An exposed-looking phenylalanine near the start of the chain marks this site on the target, the transcriptional regulator TetR C-terminal Firmicutes type domain-containing protein from Eisenbergiella tayi.

Target sequence: MFRIYSEHQNGKFYLSPYTDIMIDNDKLLIRQTLFNCIIKINCKPAWAQELLELLYMGVGEQVLLAYFKQNMSAEEAQKTVNNWLRMGVLE

Starting minibinder, 92 residues: SSRMMQMIKGLIIYHMLEVFSIKEAVKALEIVIKKVEEIINAPGEGEYPLVVKIPKEGGDRSFVIEMEPTKDTARELLEFLKEFKRVLEALQ

Predicted structure:
């Protein structure tokens, strides 16, 4: 497992500007345009919209993990955050 | 090198230059190289923690590496880091 990223010194994560977002009735899709990867989360639109608002404002890792845990295990939530950093979706 | 190693190299290049000027990146690479050398020279075998956070002085971003390389991975990483540093030094 590895994480290599640029961190804001305020300790918050943000959505990378190199992302394209689609929300529909049953999923959130994010395409990272620099590394050309696609992420899918099965979720309701309201959950996706709130997540994007958190990332727009900046969110600490523990709060982000708690937010993912609403729909997955603690282990899965940590893997998701690590994967999004690895793929350049978070910065 | 493996697909994972190519991703690691790409992320290091991208984030290093996102955070630092060329001169600052050379200095940051010296710090990372020293820590990777410490892993290579450590007693034993297995996976070793490599945790580095280098803030941009006077800025709002930091460069972060968090991984657990084996010595073989650390040697491959070291080779890349030295080459990247050499390239940046040539651009100054």
């Amino acid at each position: 497992m590895f994480r290599i990223y640029s961190e804001h010194q305020n300790g918050k994560f943000y959505l990378s500007p190199y992302t394209d977002i689609m929300i529909d009735n049953d999923k959130l899709l994010i395409r990272q345009t620099l590394f050309n990867c696609i992420i899918k989360i099965n979720c309701k639109p309201a959950w996706a919209q709130e997540l994007l608002e958190l990332l727009y404002m900046g969110v600490g890792e523990q709060v982000l993990l708690a937010y993912f845990k609403q729909n997955m295990s603690a282990e899965e939530a940590q893997k998701t955050v690590n994967n999004w950093l690895r793929m350049g979706v978070l910065e | 090198s493996s697909r994972m190693m190519q991703m690691i190299k790409g992320l290091i290049i991208y984030h290093m230059l996102e955070v630092f000027s060329i001169k600052e990146a050379v200095k940051a690479l010296e710090i990372v190289i020293k820590k990777v050398e410490e892993i290579i020279n450590a007693p034993g075998e297995g996976e070793y923690p490599l945790v580095v956070k280098i803030p941009k002085e006077g800025g709002d971003r930091s460069f972060v590496i968090e991984m657990e390389p084996t010595k073989d991975t650390a040697r491959e990483l070291l080779e890349f880091l030295k080459e990247f540093k050499r390239v940046l030094e040539a651009l100054q």

The binder's first helix lies against target F2, I4, F35 and R86, while its second strand pairs with target R3 through E7. All structures and binding effects here are computed, and none has been tested experimentally. Each round mutates the parent, the best design so far, and mutations carry forward only when they improve on it.

## Round 1

Would you agree that I8Y, L11I and I12V improve on the parent? No, predicted binding is about equal. Binder position 8 trades target F2 and I4 for R86, position 11 trades target I4 for M87, and position 12 keeps target I4. New hydrogen bonds from binder Y14 and H15 may offset lost packing.

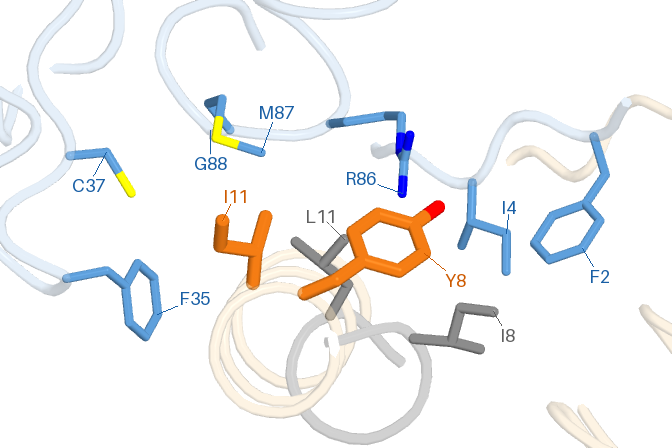
L11I and I8Y near target F2, I4, F35 and R86, with old side chains gray, new ones orange and target residues blue. Throughout, dashed lines are the polar contacts of just the one model drawn; the text follows the consensus of the predictions, so the two can differ.

## Round 2

Are E18L, K56F and V64N together beneficial, detrimental or neutral? Detrimental, by prediction. No reliable bound arrangement emerges. Binder V64 rests against target Y5 and E7 in the parent, and asparagine, a poorer strand former, may weaken that pairing.

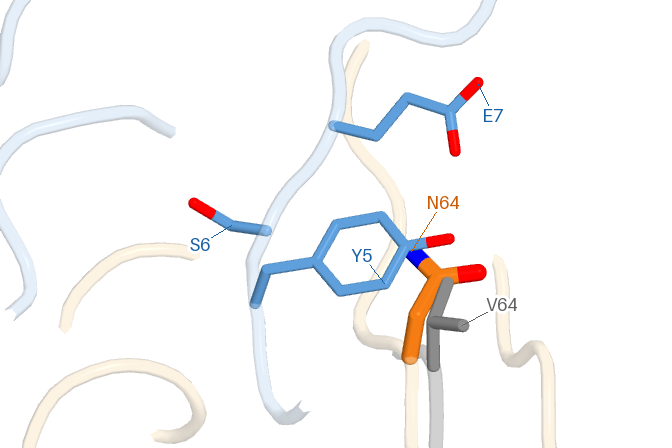
V64N beside target Y5, S6 and E7.

## Round 3

Would dropping the M4F, F63Y and E68F variant mean missing a better binder? No, predicted binding declines. Its placement is uncertain, but binder F63 normally touches target I4, where an added hydroxyl may be unwelcome.

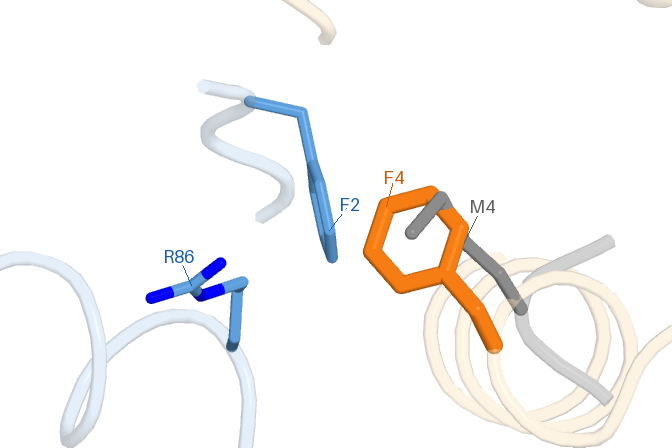
M4F near target F2 and R86.

## Round 4

Is it fair to say D60A makes a better binder? No, it is predicted to bind about equally. Binder position 60 hydrogen-bonds to target Q9 through the backbone, which alanine does too.

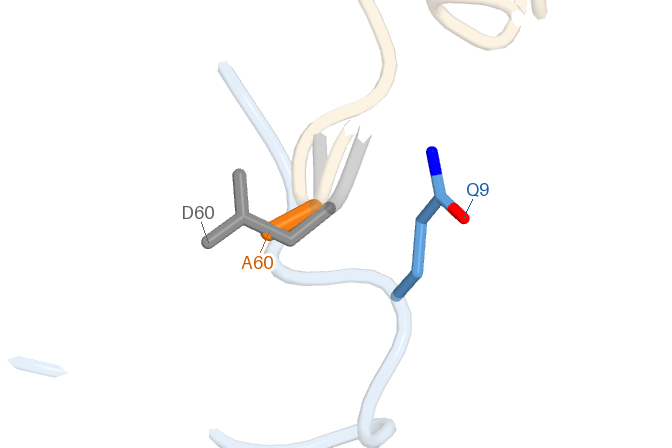
D60A beside target Q9.

## Round 5

Do V19T and S62A help, hurt or change nothing? They help predicted binding, and both enter the parent. Binder T19 hydrogen-bonds to target S6, which valine only touches, although binder H15 loses a bond to that serine. Binder A62 retains the backbone bond to target E7. Matching hydroxyl with hydroxyl may help, but neither mutation is tested alone.

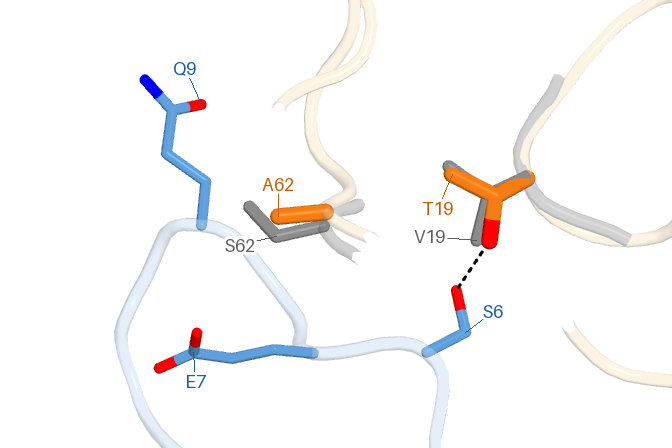
S62A and V19T with target S6, E7 and Q9.

## Round 6

If we skip M4E, M7R and G10K, do we miss a better binder? Yes, predicted binding is far better, and all three carry forward. Binder K10 reaches target F35, which glycine only grazes. Binder R7 keeps target F35 and exchanges C37 and M87 for F2 and R86, while binder E4 stays on target F2. Binder Y14 also gains contact with target F35 and E91. Long charged side chains may suit this edge by covering aromatic rings while their tips reach water.

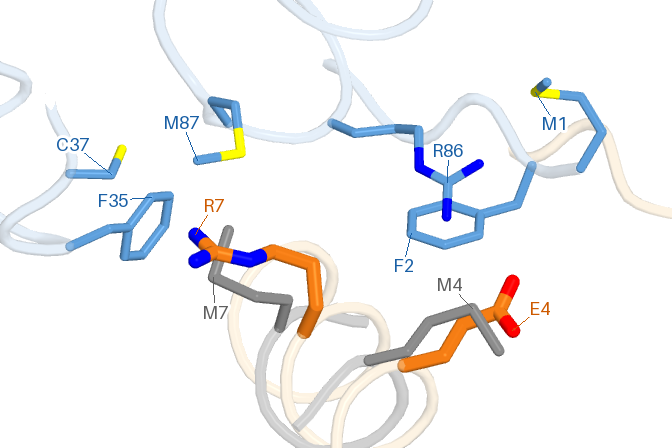
M7R and M4E among target F2, F35, R86 and M87.

## Round 7

Would you agree that R7F, I8V and Y14R beat the parent? No, predicted binding is far worse, with no dependable complex. The parent's Y14 lies against target Y18, L34 and F35, a hydrophobic patch that may resist arginine's charge.

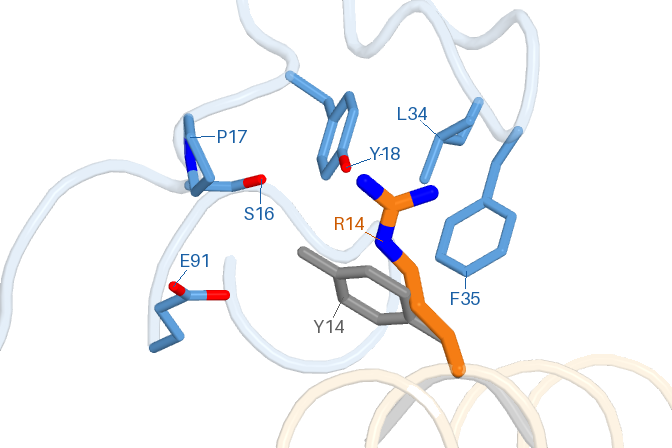
Y14R laid onto the parent's pose, near target Y18, L34, F35 and E91.

## Round 8

Is the combination K10E, I12S and V51S beneficial, detrimental or neutral? Strongly detrimental, as modelled. Binder positions 10 and 12 nearly lose target F35 and I4, respectively, and position 51 has no stable contact either way. The lost packing probably outweighs new hydrogen bonds elsewhere.

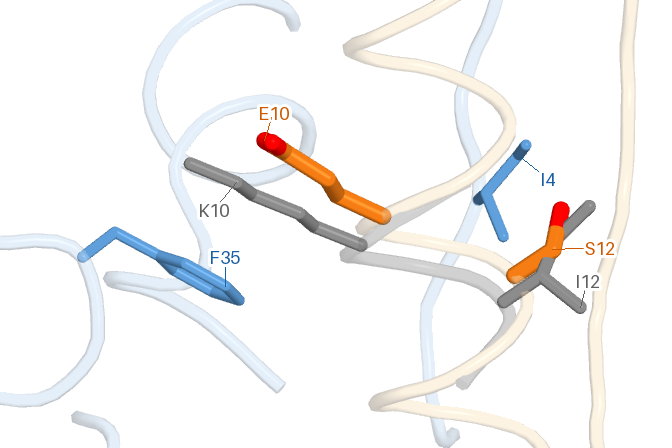
K10E and I12S with target I4 and F35.

## Round 9

Would leaving out V64K cost us a better binder? Yes, it improves predicted binding and joins the parent. Binder K64 preserves valine's backbone bond to target Y5 and its packing, and adds a salt bridge to target E7. That charge pairing plausibly explains the gain, even though binder E66 loses its bridge to target R3.

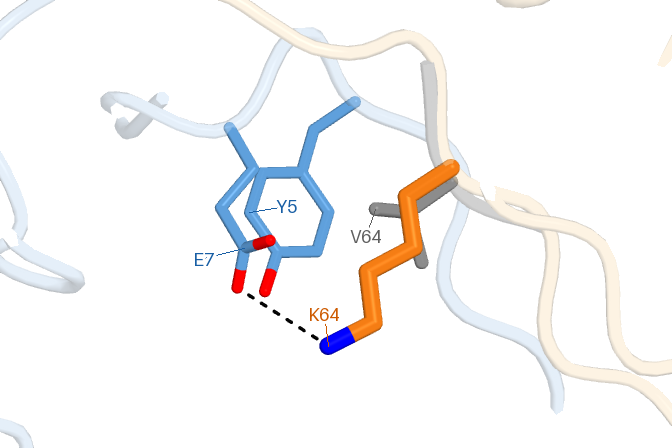
V64K beside target Y5 and E7.

## Round 10

Can we claim that K53F, F63M and E66F improve the binder? No, predicted binding falls sharply, and the variant cannot be placed reliably. Phenylalanine cannot reproduce binder K53's salt bridge to target E7, one possible cause.

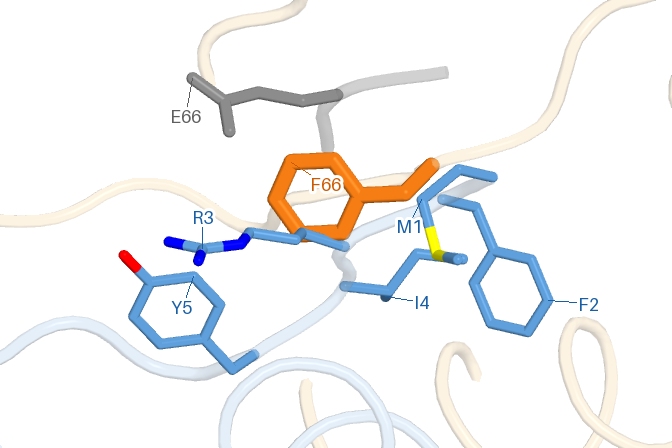
E66F overlaid on the parent's pose, near target F2, R3 and Y5.

## Round 11

Are I8V, Y14M and V51K helpful, harmful or neutral? Helpful, by prediction, so all three stay. Binder V8 still touches target F2 and I4. Binder M14 keeps target Y18, L34 and F35 but gives up hydrogen bonds to target S16 and E91. Binder K51 makes no lasting contact. These contacts do not explain the gain.

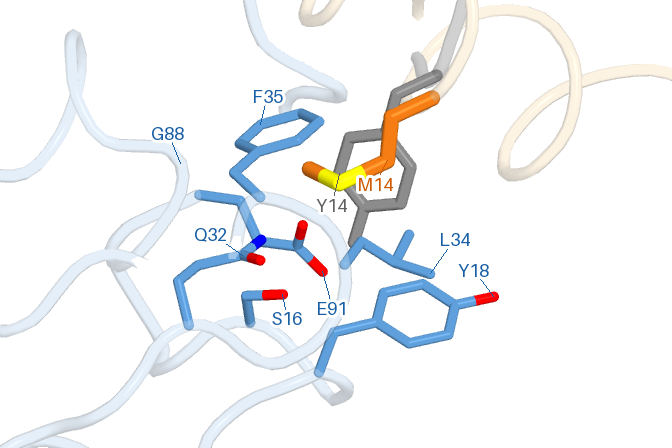
Y14M among target S16, Y18, L34, F35 and E91.

## Round 12

Would discarding R7E, K64F and E66A forfeit a better binder? No, predicted binding is far worse. Salt bridges disappear between binder position 64 and target E7, and between binder E4 and target R86. The binder's new E7 bridges to target R86 instead, apparently too little compensation.

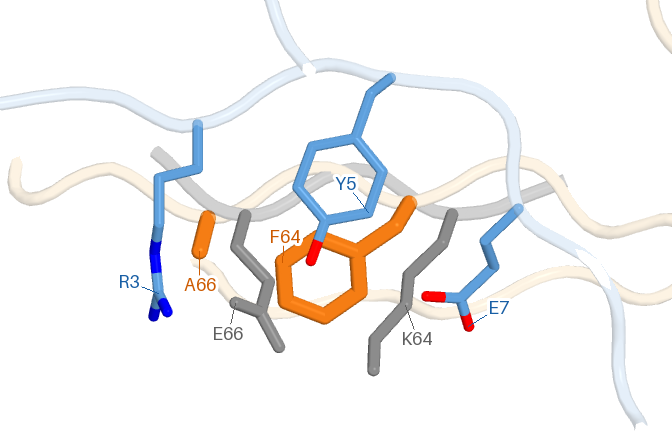
K64F and E66A with target R3, Y5 and E7.

## Round 13

Is it true that M14F, A62V and F63I outperform the parent? No, modelled binding is much weaker, with no trustworthy arrangement. Reshaping the binder side chains that meet target Y18, F35 and I4 may spoil the fit, though they remain hydrophobic.

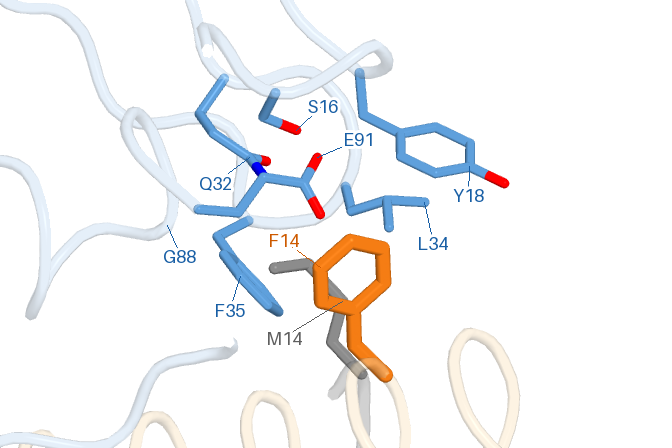
M14F near target Y18, L34 and F35.

## Round 14

Are R7Q, L11K and E66H a gain, a loss or neither? A large predicted loss, leaving the complex unresolved. The parent's L11 nestles among target F2, I4, F35 and R86, so lysine would probably bury a positive charge beside another.

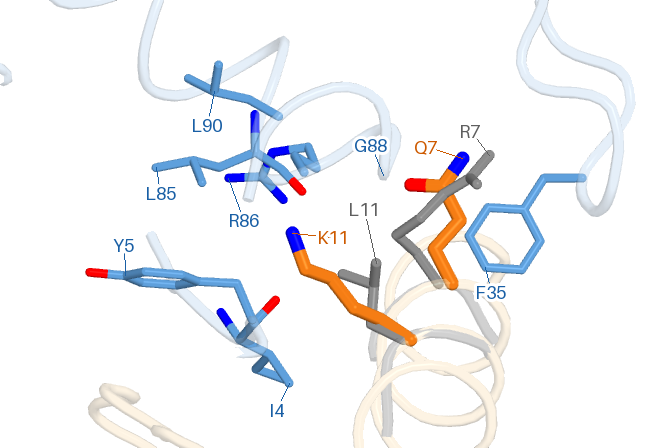
L11K and R7Q laid onto the parent's pose, near target I4, F35 and R86.

## Round 15

Do we miss a better binder by passing over V8A, M14K and D60I? No, expected binding drops steeply, and no convincing complex forms. Alanine may cover target F2 and I4 poorly, while lysine brings charge to the patch around target L34.

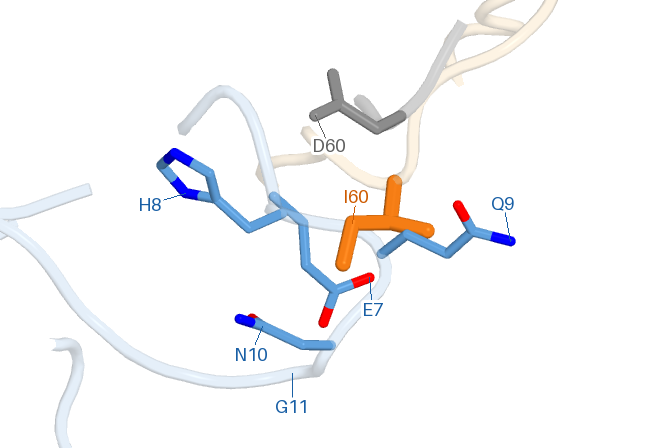
D60I overlaid on the parent's pose, near target H8, Q9 and N10.

## Round 16

Would you agree that L11T, R61D and M67L make a better binder? No, the prediction is far worse, and the binding geometry is uncertain. Binder R61 normally hydrogen-bonds to target S6 and bridges to target E91, which aspartate would likely repel. Threonine may also underfill binder L11's space.

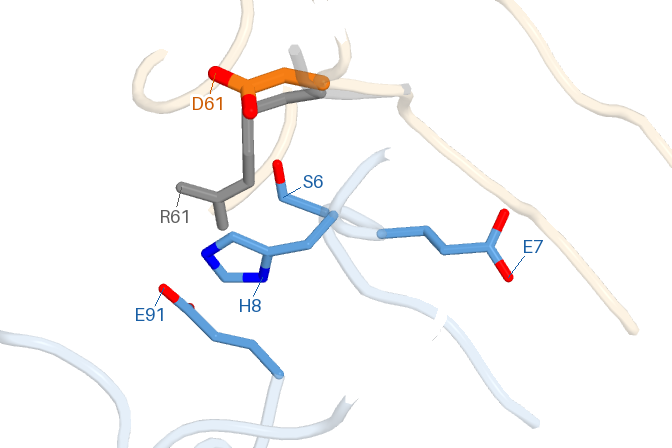
R61D laid onto the parent's pose, near target S6, H8 and E91.

## Round 17

Is restoring three starting residues, with K10G, A62S and K64V, beneficial, detrimental or neutral? Detrimental, as computed. The backbone bonds persist, but the binder loses most of position 10's contact with target F35 and position 64's bridge to target E7, both plausible causes.

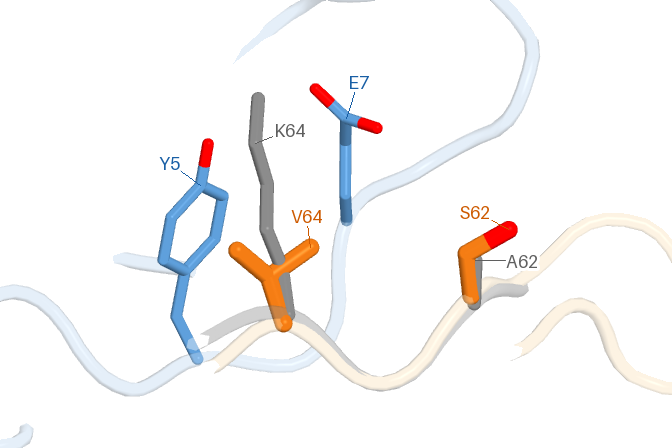
K64V and A62S beside target Y5 and E7.

## Round 18

Would setting aside R7K, M14Y and K64I lose a better binder? No, predicted binding is much poorer. Binder Y14 recovers its hydrogen bonds to target S16 and E91. However, binder K7 only brushes target F2 and binder I64 cannot bridge to target E7, losses that may matter more.

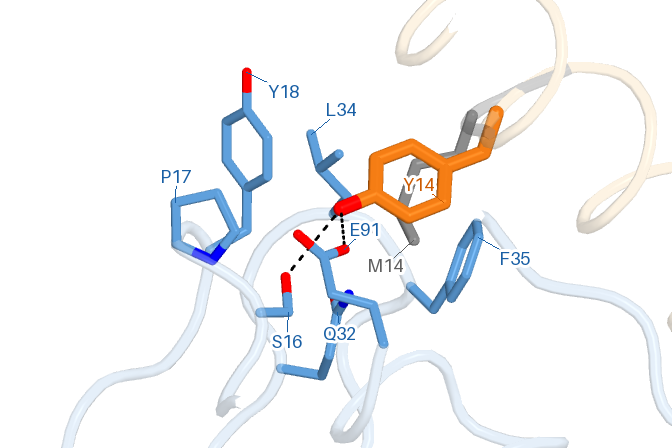
M14Y among target S16, Y18, F35 and E91.

## Round 19

Is it fair to call M14W with A62H an improvement? No, predicted binding is far worse. Binder W14 additionally reaches target G88, and binder H62 gains contacts with target E7 and Q9. Yet binder E4 loses its bridge to target R86, and binder R61 its packing against target S6, suggesting that the bulk shifts the interface.

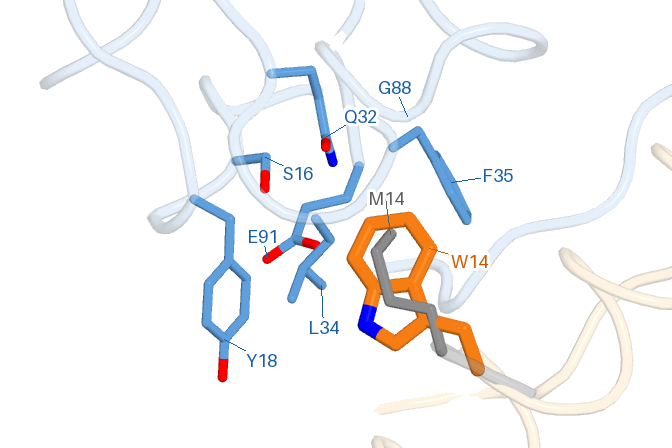
M14W near target Y18, L34, F35 and G88.

## What this target favors

The best design combines M4E, M7R, I8V, G10K, Y14M, V19T, V51K, S62A and V64K. It is predicted to bind far better than the start, with a confidently modelled interface.

Its sequence: SSREMQRVKKLIIMHMLETFSIKEAVKALEIVIKKVEEIINAPGEGEYPLKVKIPKEGGDRAFKIEMEPTKDTARELLEFLKEFKRVLEALQ

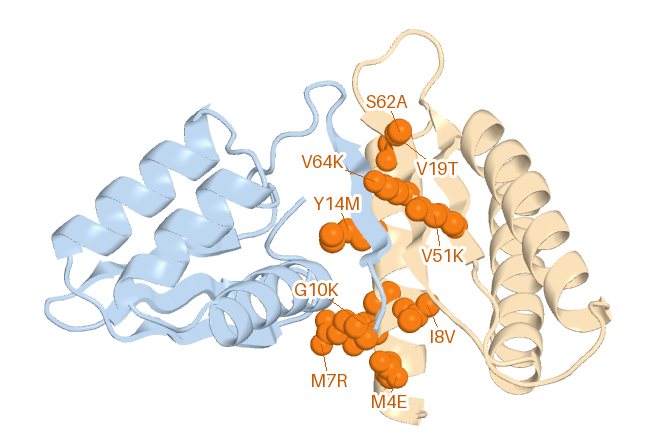
The final complex, with the target pale blue, the binder pale orange and side chains changed from the start as orange spheres.

On the binder's helix, the predictions favor aliphatic residues at 8, 11 and 12 over target F2 and I4, and flexible methionine at 14 against target Y18, L34 and F35. Around these sit the binder's long, charged E4, R7 and K10, while its H15 and T19 hydrogen-bond to target S6. These preferences are inferred from grouped mutations and contacts.

Along the binder's strand, they favor intact backbone pairing, a small residue at 62, and hydrophobic residues at 63, 65 and 67. Positive charges meet the target's glutamates: binder K53 and K64 face target E7, and binder R61 faces target E91. Only V64K shows a predicted gain in isolation. The predictions generally disfavor variants that remove those charges, put polar residues at binder 11 or 12, or bring charge or extra bulk to binder 14.